Mutations in a minibinder against a Terrilactibacillus SLAP domain-containing protein

The target was a SLAP domain-containing protein from Terrilactibacillus, possibly a single domain of it, with this sequence: MYLFLIIEGCDDLQQLFFESSWDKTICVKDRQMIHDTYMKTKNDDNTIHFVPLWQALNHNESLLVTVLVHNFSEKRLTFDHKVIKYFEDRKQMAEYVFHLPTLVVEAKTSMPWTFIFPKESVDENAKLENGYLGF

The site combined a helical stretch bearing charged and small polar side chains with neighbouring strands and loops. The starting binder was a helical protein of 92 residues: SREEARRLYREFKRFMRELREILRERPQVVFAMSAERHRDFIQQTKDNADLLIAILREQGDDAEIQRMVRETKRDFEKAKKLAIEVNKMPEQ

Co-folded model of the target and the binder:
């Protein structure tokens, strides 16, 4: 078992990366859950994919959507005036333009991140449950 | 042991300094926390500070121990105040 896991890990170019602030503040339980999600979803030869992890409201009632960002491409992913949409049951419930100059997802890298949708950008009929992100 | 308590104090102090840097330079970390996670984060940090204070007090009650206890309380309160102030700022 250990030898098999070592060999498999060496053959996989994709990597899981925690941004510095995440690395310093995330609890062990959440880190493990994100790692498990990464292991289940890291094998895709497509480009960019968001895997839902959890969602919540903050103190300002903004919608926080935490995802694992998969960059399966050979190119660095950046978020310069990038439109991201939030869906529930295939219905778009929010859309927002993100400008995140410090967020960089390197080639062949997966990384957790939270996208914040202001309260006013979210459809009033949204259930705020089981949502997912897309472009 | 007293030396182990001093080691924990230094590690906690380093962690609190790094945390304050993150809060100042990357306020989006605070904005990315749900209301529940924000409260849990502050409470967990307080619990860690209280545990360190208890460990320090087990080692004695001399001036060095009292100084480390005061500094531990002060560092936590600075980080708590900063987290609250950052949470009031406009979102991204």
């Amino acid at each position: 078992m250990y030898l098999f896991l070592i060999i498999e890990g060496c053959d996989d170019l994709q990597q899981l990366f925690f941004e510095s602030s995440w690395d310093k503040t995330i609890c062990v339980k959440d880190r493990q859950m994100i790692h498990d999600t990464y292991m289940k979803t890291k094998n895709d030869d497509n480009t960019i994919h968001f895997v839902p992890l959890w969602q919540a409201l903050n103190h300002n009632e903004s919608l926080l959507v935490t995802v694992l960002v998969h960059n399966f491409s050979e190119k660095r992913l950046t978020f310069d005036h990038k439109v991201i949409k939030y869906f529930e049951d295939r219905k778009q419930m929010a859309e927002y333009v993100f400008h995140l100059p410090t967020l960089v997802v390197e080639a062949k890298t997966s990384m957790p991140w939270t996208f914040i949708f202001p309260k006013e950008s979210v459809d009033e009929n949204a259930k705020l449950e089981n949502g997912y992100l897309g472009f | 042991s007293r030396e182990e308590a001093r080691r924990l104090y230094r590690e906690f102090k380093r962690f609190m300094r790094e945390l304050r840097e993150i809060l100042r330079e990357r306020p989006q970390v605070v904005f990315a926390m749900s209301a529940e996670r924000h409260r849990d984060f502050i409470q967990q940090t307080k619990d860690n500070a209280d545990l360190l204070i208890a460990i320090l007090r087990e080692q004695g009650d001399d001036a060095e121990i009292q100084r480390m206890v005061r500094e531990t309380k002060r560092d936590f309160e600075k980080a708590k105040k900063l987290a609250i102030e950052v949470n009031k700022m406009p979102e991204q």

Binder Ile22, Arg26 and Phe41 met the target between Glu19 and Thr25. Binder Phe31, Ala35, His38, Asn87 and Glu91 gathered around target Leu57 to Ser62, while binder Ala32 rested on target Thr114. Each candidate was made by mutating the best binder so far, called the template. All structures and effects reported here were predicted by a structural model and, though plausible, remain untested.

The first candidate carried Leu19Ile/Arg37Ser. Leu19, in the binder's first helix, had grazed target Thr25, and Arg37, in the third, had no regular partner. The pair was predicted to diminish binding greatly, and the binder could no longer be placed reliably. Such sparse contacts did not explain the loss, nor could it be assigned to either mutation.

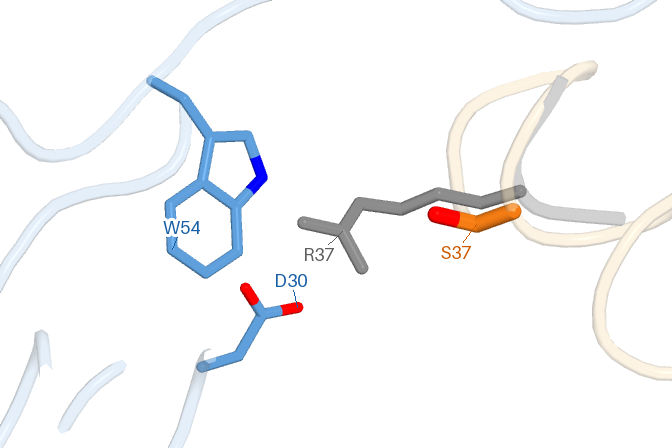
Arg37Ser laid onto the template's pose near target Asp30 and Trp54, with the old side chain gray, the new one orange and target residues blue. Only one of the repeated predictions is pictured each time, with dashes for its possible hydrogen bonds; the discussion ignores those that don't recur across predictions.

Glu91Leu replaced a loop residue near the binder's C-terminus that hydrogen-bonded to target Asn58 and Ser62. Predicted binding diminished, and the complex had no dependable arrangement. A leucine side chain cannot form hydrogen bonds, so it probably suited this polar patch poorly.

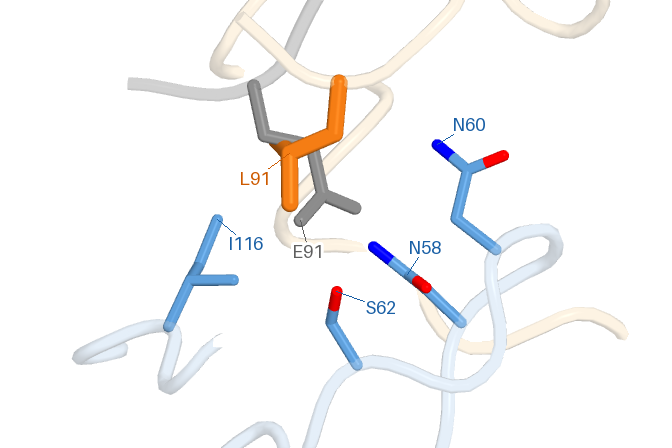
Glu91Leu with target Asn58, Asn60, Ser62 and Ile116.

Ala35Ser added a hydroxyl in the third helix, where alanine lay against target His59 and shared a backbone-to-backbone hydrogen bond with target Leu57. This mutation was predicted to diminish binding sharply. The binder's position became uncertain, leaving no contacts to show why so small an addition cost so much.

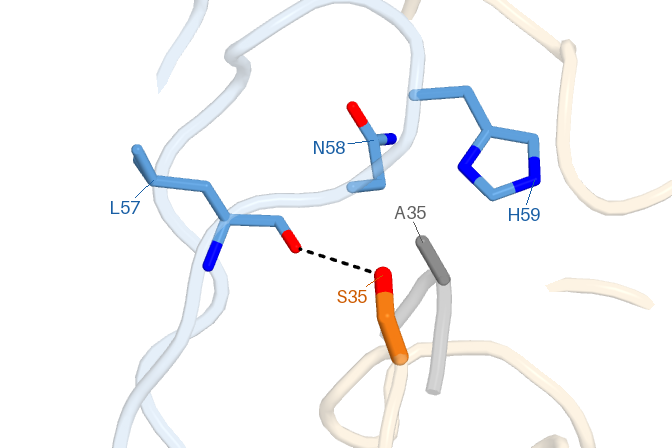
Ala35Ser beside target Leu57, Asn58 and His59.

Phe31His/Lys78Glu altered the second and fourth helices. Phe31 had hydrogen-bonded through its backbone to target Asn58, whereas Lys78 made no lasting contact. The combination was predicted to boost binding and became the template. His31 kept the backbone bond. Elsewhere, binder Phe15 and Val29 settled against target Lys24 and Ser21, respectively, and binder Arg26 gained a hydrogen bond to target Ser20, although binder Ala35 lost its bond to target Leu57. A small shift toward the target's helical stretch may have produced the gain, but neither mutation was tested alone.

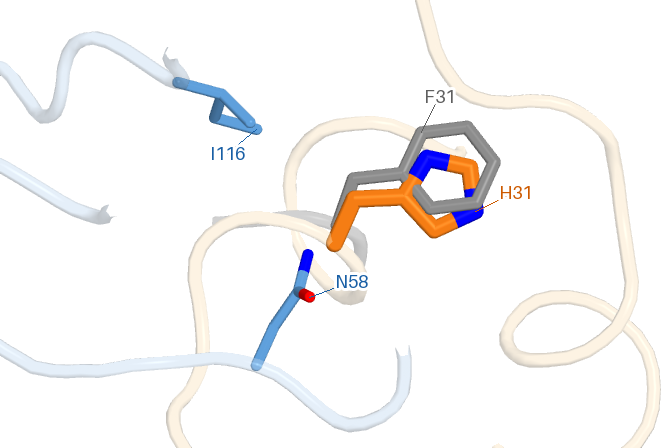
Phe31His with target Asn58 and Ile116.

Asn87Ser shortened a fourth-helix side chain that both leaned on target His59 and hydrogen-bonded to it. The model predicted diminished binding. Ser87 held that histidine through a backbone hydrogen bond but no longer packed against it, and a new bond from binder Gln92 to target Tyr96 apparently did not compensate.

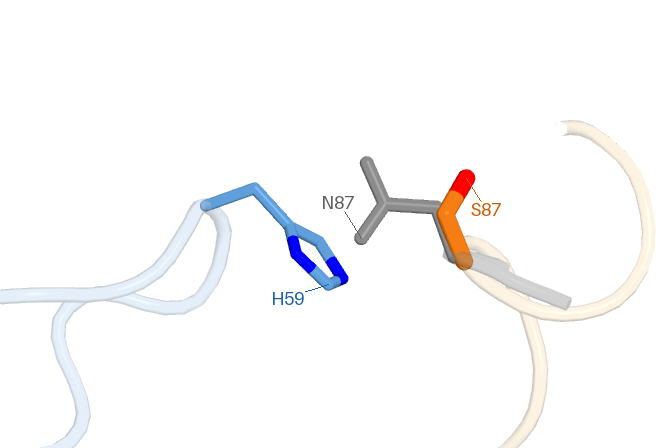
Asn87Ser next to target His59.

Arg26Asn changed the loop after the first helix, where arginine formed a salt bridge with target Glu19 and a hydrogen bond with target Ser20. Binding was predicted to diminish severely, and no reliable pose emerged. The short, neutral asparagine may have been unable to reach those partners.

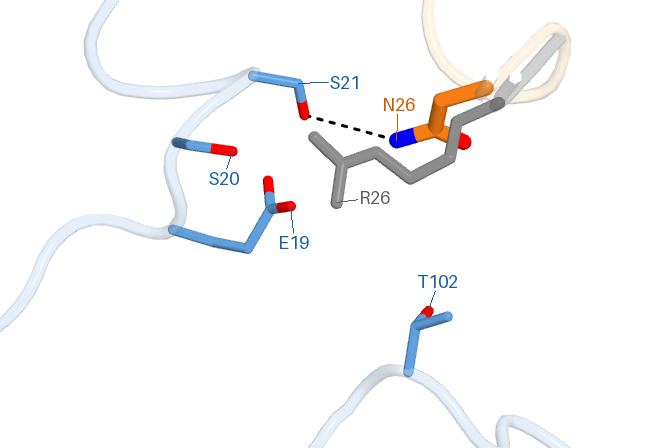
Arg26Asn with target Glu19, Ser20, Ser21 and Thr102.

Arg26Asp/Gln28His replaced the same arginine together with a second-helix glutamine that only brushed target Ile116. Predicted binding was about unchanged, and the template was kept. Asp26 hydrogen-bonded to target Ser21 but brought its negative charge close to target Glu19. His28 packed against target Trp113 and Ile116 and bonded to the backbone of target Thr114. Binder Ala35 regained its bond to target Leu57, while some packing on target Lys24 and Thr25 disappeared. The histidine's contacts may have offset a cost of the aspartate, though the two were not separated.

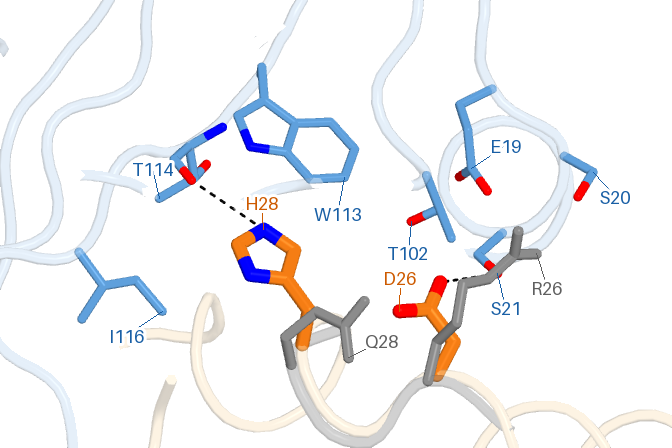
Arg26Asp/Gln28His with target Glu19, Ser21, Trp113, Thr114 and Ile116.

Gln92Met altered the binder's terminal residue, which lightly touched target Tyr96 and Ile116. It was predicted to diminish binding. Methionine found no stable partner, so its hydrophobic side chain probably stayed exposed, although the faint contacts lost explained little.

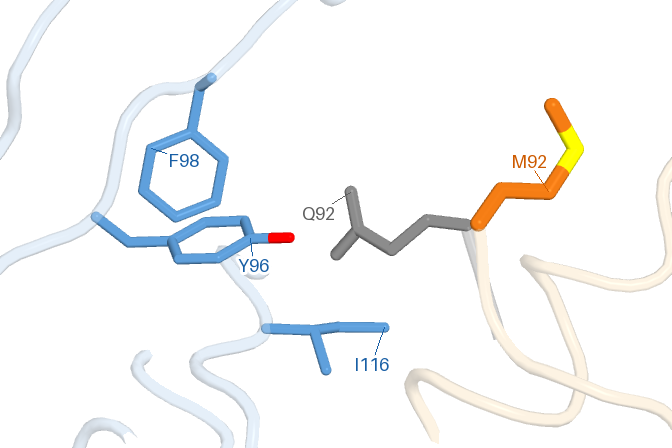
Gln92Met near target Tyr96, Phe98 and Ile116.

Arg26Glu reversed the charge of the loop residue that engaged target Glu19 and Ser20. Modelled binding diminished. Glu26 lay near target Glu19, and binder Phe15, Glu18 and Val29 lost their contacts with target Lys24 or Ser21, while binder Ala35 and His38 recovered theirs with target Leu57 and His59. Repulsion between the carboxylates may have tilted the binder away from the helical stretch.

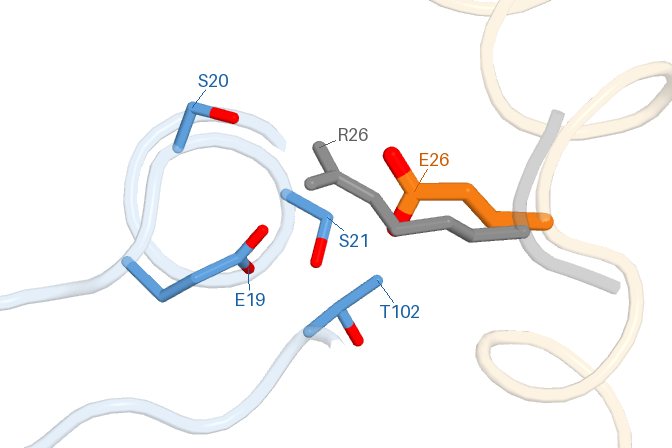
Arg26Glu with target Glu19, Ser20, Ser21 and Thr102.

Asn87Gln lengthened by one methylene the amide side chain that packed and hydrogen-bonded against target His59. This was predicted to boost binding, and the mutation was carried forward. Gln87 combined a backbone hydrogen bond with packing on the histidine, and binder Gln44 came to rest on target Cys27. Taken with the serine result, this suggested that a longer side chain fitted the histidine ring better.

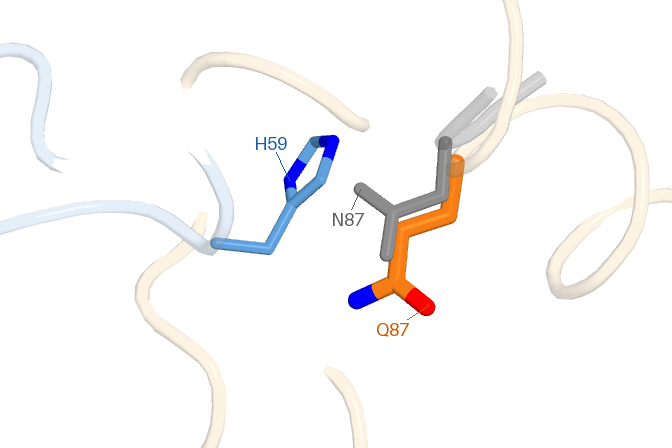
Asn87Gln next to target His59.

Arg26Gln/Gln87Asn removed the arginine paired with target Glu19 and returned the residue on target His59 to asparagine. Together they were predicted to diminish binding greatly. Gln26 only skimmed target Glu19, Ser20 and Ser21. Asn87 still bonded to and packed against the histidine, but binder Gln44 left target Cys27. Losing both that contact and the salt bridge may have loosened the interface.

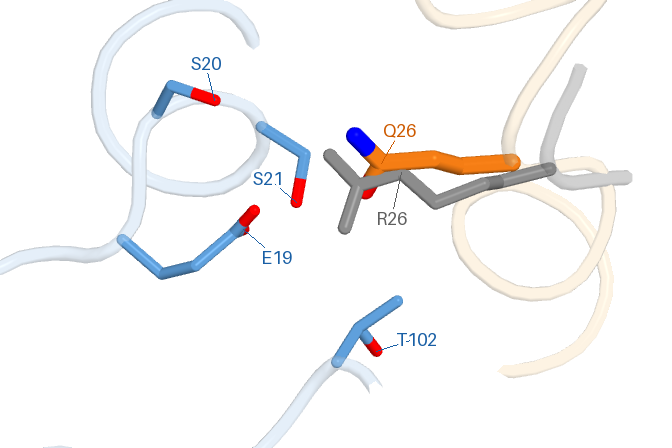
Arg26Gln, from Arg26Gln/Gln87Asn, with target Glu19, Ser20, Ser21 and Thr102.

Arg26Gln/Gln28Ser again replaced the salt-bridging arginine, this time also shortening the glutamine that brushed target Ile116. The prediction was for diminished binding. Gln26 made only glancing contacts with target Glu19 to Ser21, and Ser28 remained at the edge of target Ile116. The missing salt bridge was the clearest difference, but the pair did not establish it as the cause.

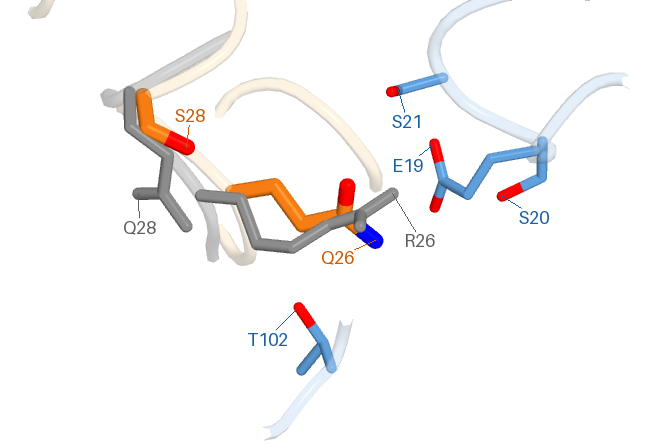
Arg26Gln/Gln28Ser with target Glu19, Ser20, Ser21 and Thr102.

Arg26Gln was then made alone, replacing the partner of target Glu19. Predicted binding stayed about level, and the template retained arginine. Gln26 scarcely reached target Glu19 and Ser21, so the salt bridge appeared dispensable in this template when a fairly long, neutral residue took its place. The losses in the two preceding candidates therefore probably depended on Gln87Asn and Gln28Ser, acting either alone or together with Arg26Gln.

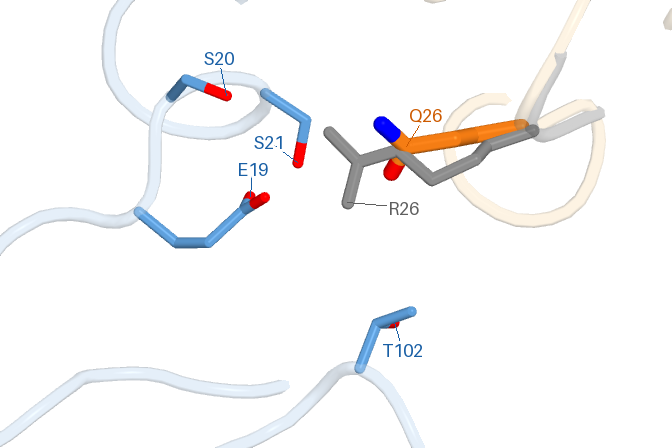
Arg26Gln alone with target Glu19, Ser20, Ser21 and Thr102.

Ala35Asp put a carboxylate in the third helix, where alanine by now only grazed target Leu57. The model predicted a boost in binding, and this candidate became the template. Asp35 hydrogen-bonded to target His59, and binder Arg37 gained packing against target Trp54. A carboxylate is a good acceptor for a histidine ring NH, which probably helped. Polarity alone seemed insufficient, since serine had fared badly here, albeit in the starting design.

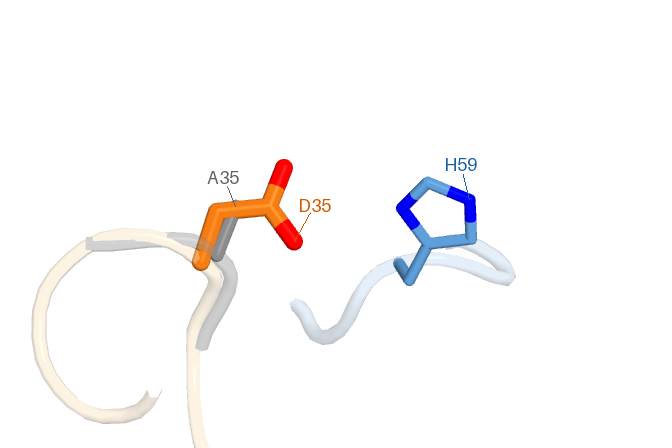
Ala35Asp beside target His59.

Arg37Phe exchanged a third-helix arginine that now formed a salt bridge with target Asp30 and lay against target Trp54. It was predicted to diminish binding markedly. Phe37 kept neither contact and merely brushed target Thr25. Binder Asp35 gained a backbone bond to target Leu57, but binder Phe15 and Glu18 lost contacts with target Lys24, as did binder Val29 with target Ser21. Arginine probably suited this spot because it could serve an acid and an aromatic ring at once.

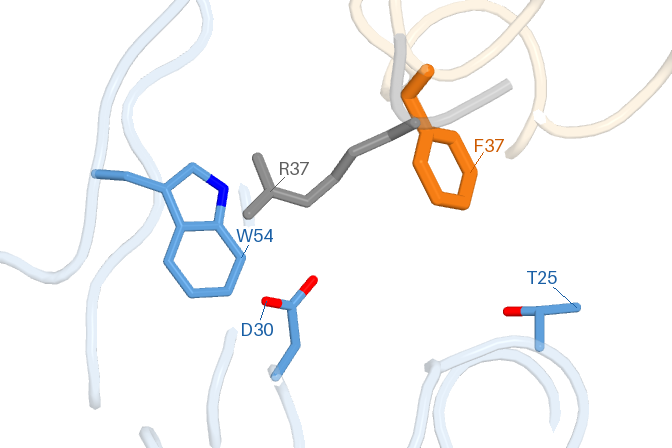
Arg37Phe with target Thr25, Asp30 and Trp54.

Ser34Trp/Phe41Gln changed a loop serine lying close to target Ala56, Leu57, Asn58 and Leu64, and a third-helix phenylalanine resting on target Thr25. Computed binding diminished steeply, and the binder had no trustworthy placement. Tryptophan may have been too bulky for the space, or glutamine may have given up useful nonpolar packing; the two effects could not be distinguished.

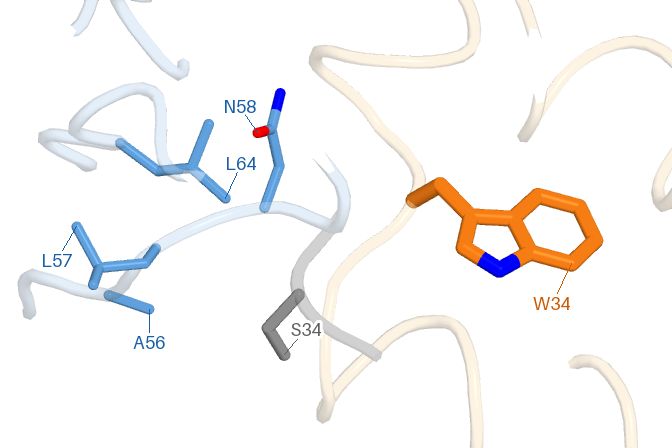
Ser34Trp laid onto the template's pose with target Ala56, Leu57, Asn58 and Leu64.

Val29His replaced a second-helix valine that sat against target Ser21. Little change in binding was predicted, so valine stayed. His29 packed against target Ser21 and Trp22 and hydrogen-bonded to target Thr25 and the backbone of target Ser21. These added contacts may only have repaid the cost of removing water from a polar ring.

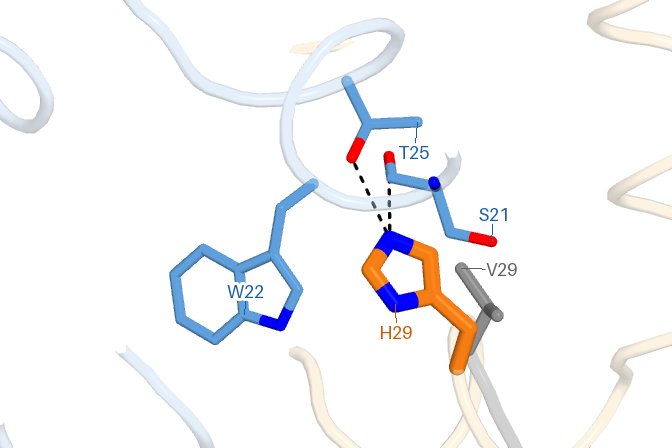
Val29His with target Ser21, Trp22 and Thr25.

Ser34Asp/Glu91Lys altered the loop serine near target Ala56 and the glutamate that now hydrogen-bonded to target Asn58, Asn60 and Ser62. Binding was predicted to remain much the same, and neither mutation was adopted. Asp34 packed against target Ala56, Lys91 made only faint contacts, and binder Asp35 lost its bond to target His59. The contacts did not explain why these losses were tolerated, although Asp34 may have compensated.

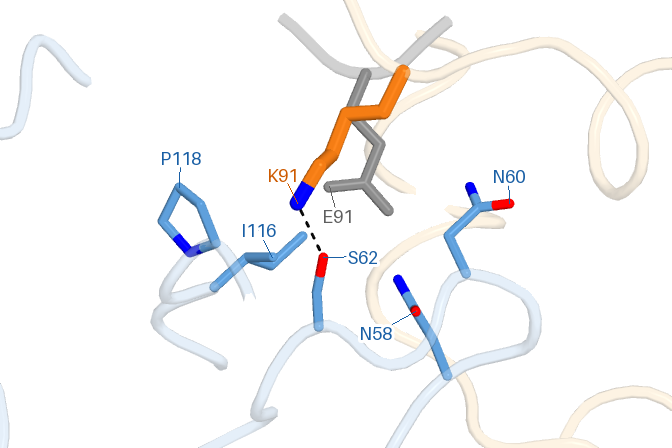
Glu91Lys with target Asn58, Asn60, Ser62, Ile116 and Pro118.

The best design overall carried Phe31His/Ala35Asp/Lys78Glu/Asn87Gln, which together were predicted to boost binding greatly over the start, with a confidently modelled interface. Its sequence was: SREEARRLYREFKRFMRELREILRERPQVVHAMSDERHRDFIQQTKDNADLLIAILREQGDDAEIQRMVRETKRDFEEAKKLAIEVQKMPEQ

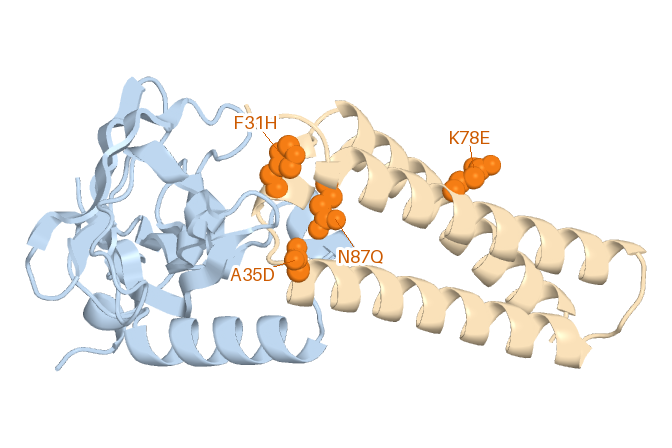
The final complex, with the target pale blue, the binder pale orange and the side chains that differ from the start as orange spheres.

The predictions favored a binder that surrounded target His59 and its neighbours with polar groups of suitable reach. Binder Asp35 supplied a hydrogen bond to the histidine, Gln87 packed against it, and Glu91 bonded to target Asn58, Asn60 and Ser62. Binder His31 held target Asn58 through its backbone and was favored jointly with Glu78, which made no steady contact.

Along the helical stretch, the favored design laid hydrophobic binder residues Phe15, Leu19, Ile22, Val29, Met33 and Phe41 over target Ser21, Lys24 and Thr25, with binder Gln44 reaching target Ile26 and Cys27. Complementary charges bordered this patch: binder Glu18 with target Lys24, binder Arg26 with target Glu19, and binder Arg37 with target Asp30, beside target Trp54. Binder position 26 accepted arginine or glutamine, though glutamine fared poorly alongside Gln87Asn or Gln28Ser.

In the binder, the predictions argued against asparagine or glutamate at 26, serine at 35, phenylalanine at 37, shorter side chains at 87, and hydrophobic replacements at 91 and 92. Leu19Ile/Arg37Ser and Ser34Trp/Phe41Gln were strongly disfavored as pairs. Extra contacts, such as those of histidine at 29, did not by themselves boost predicted binding.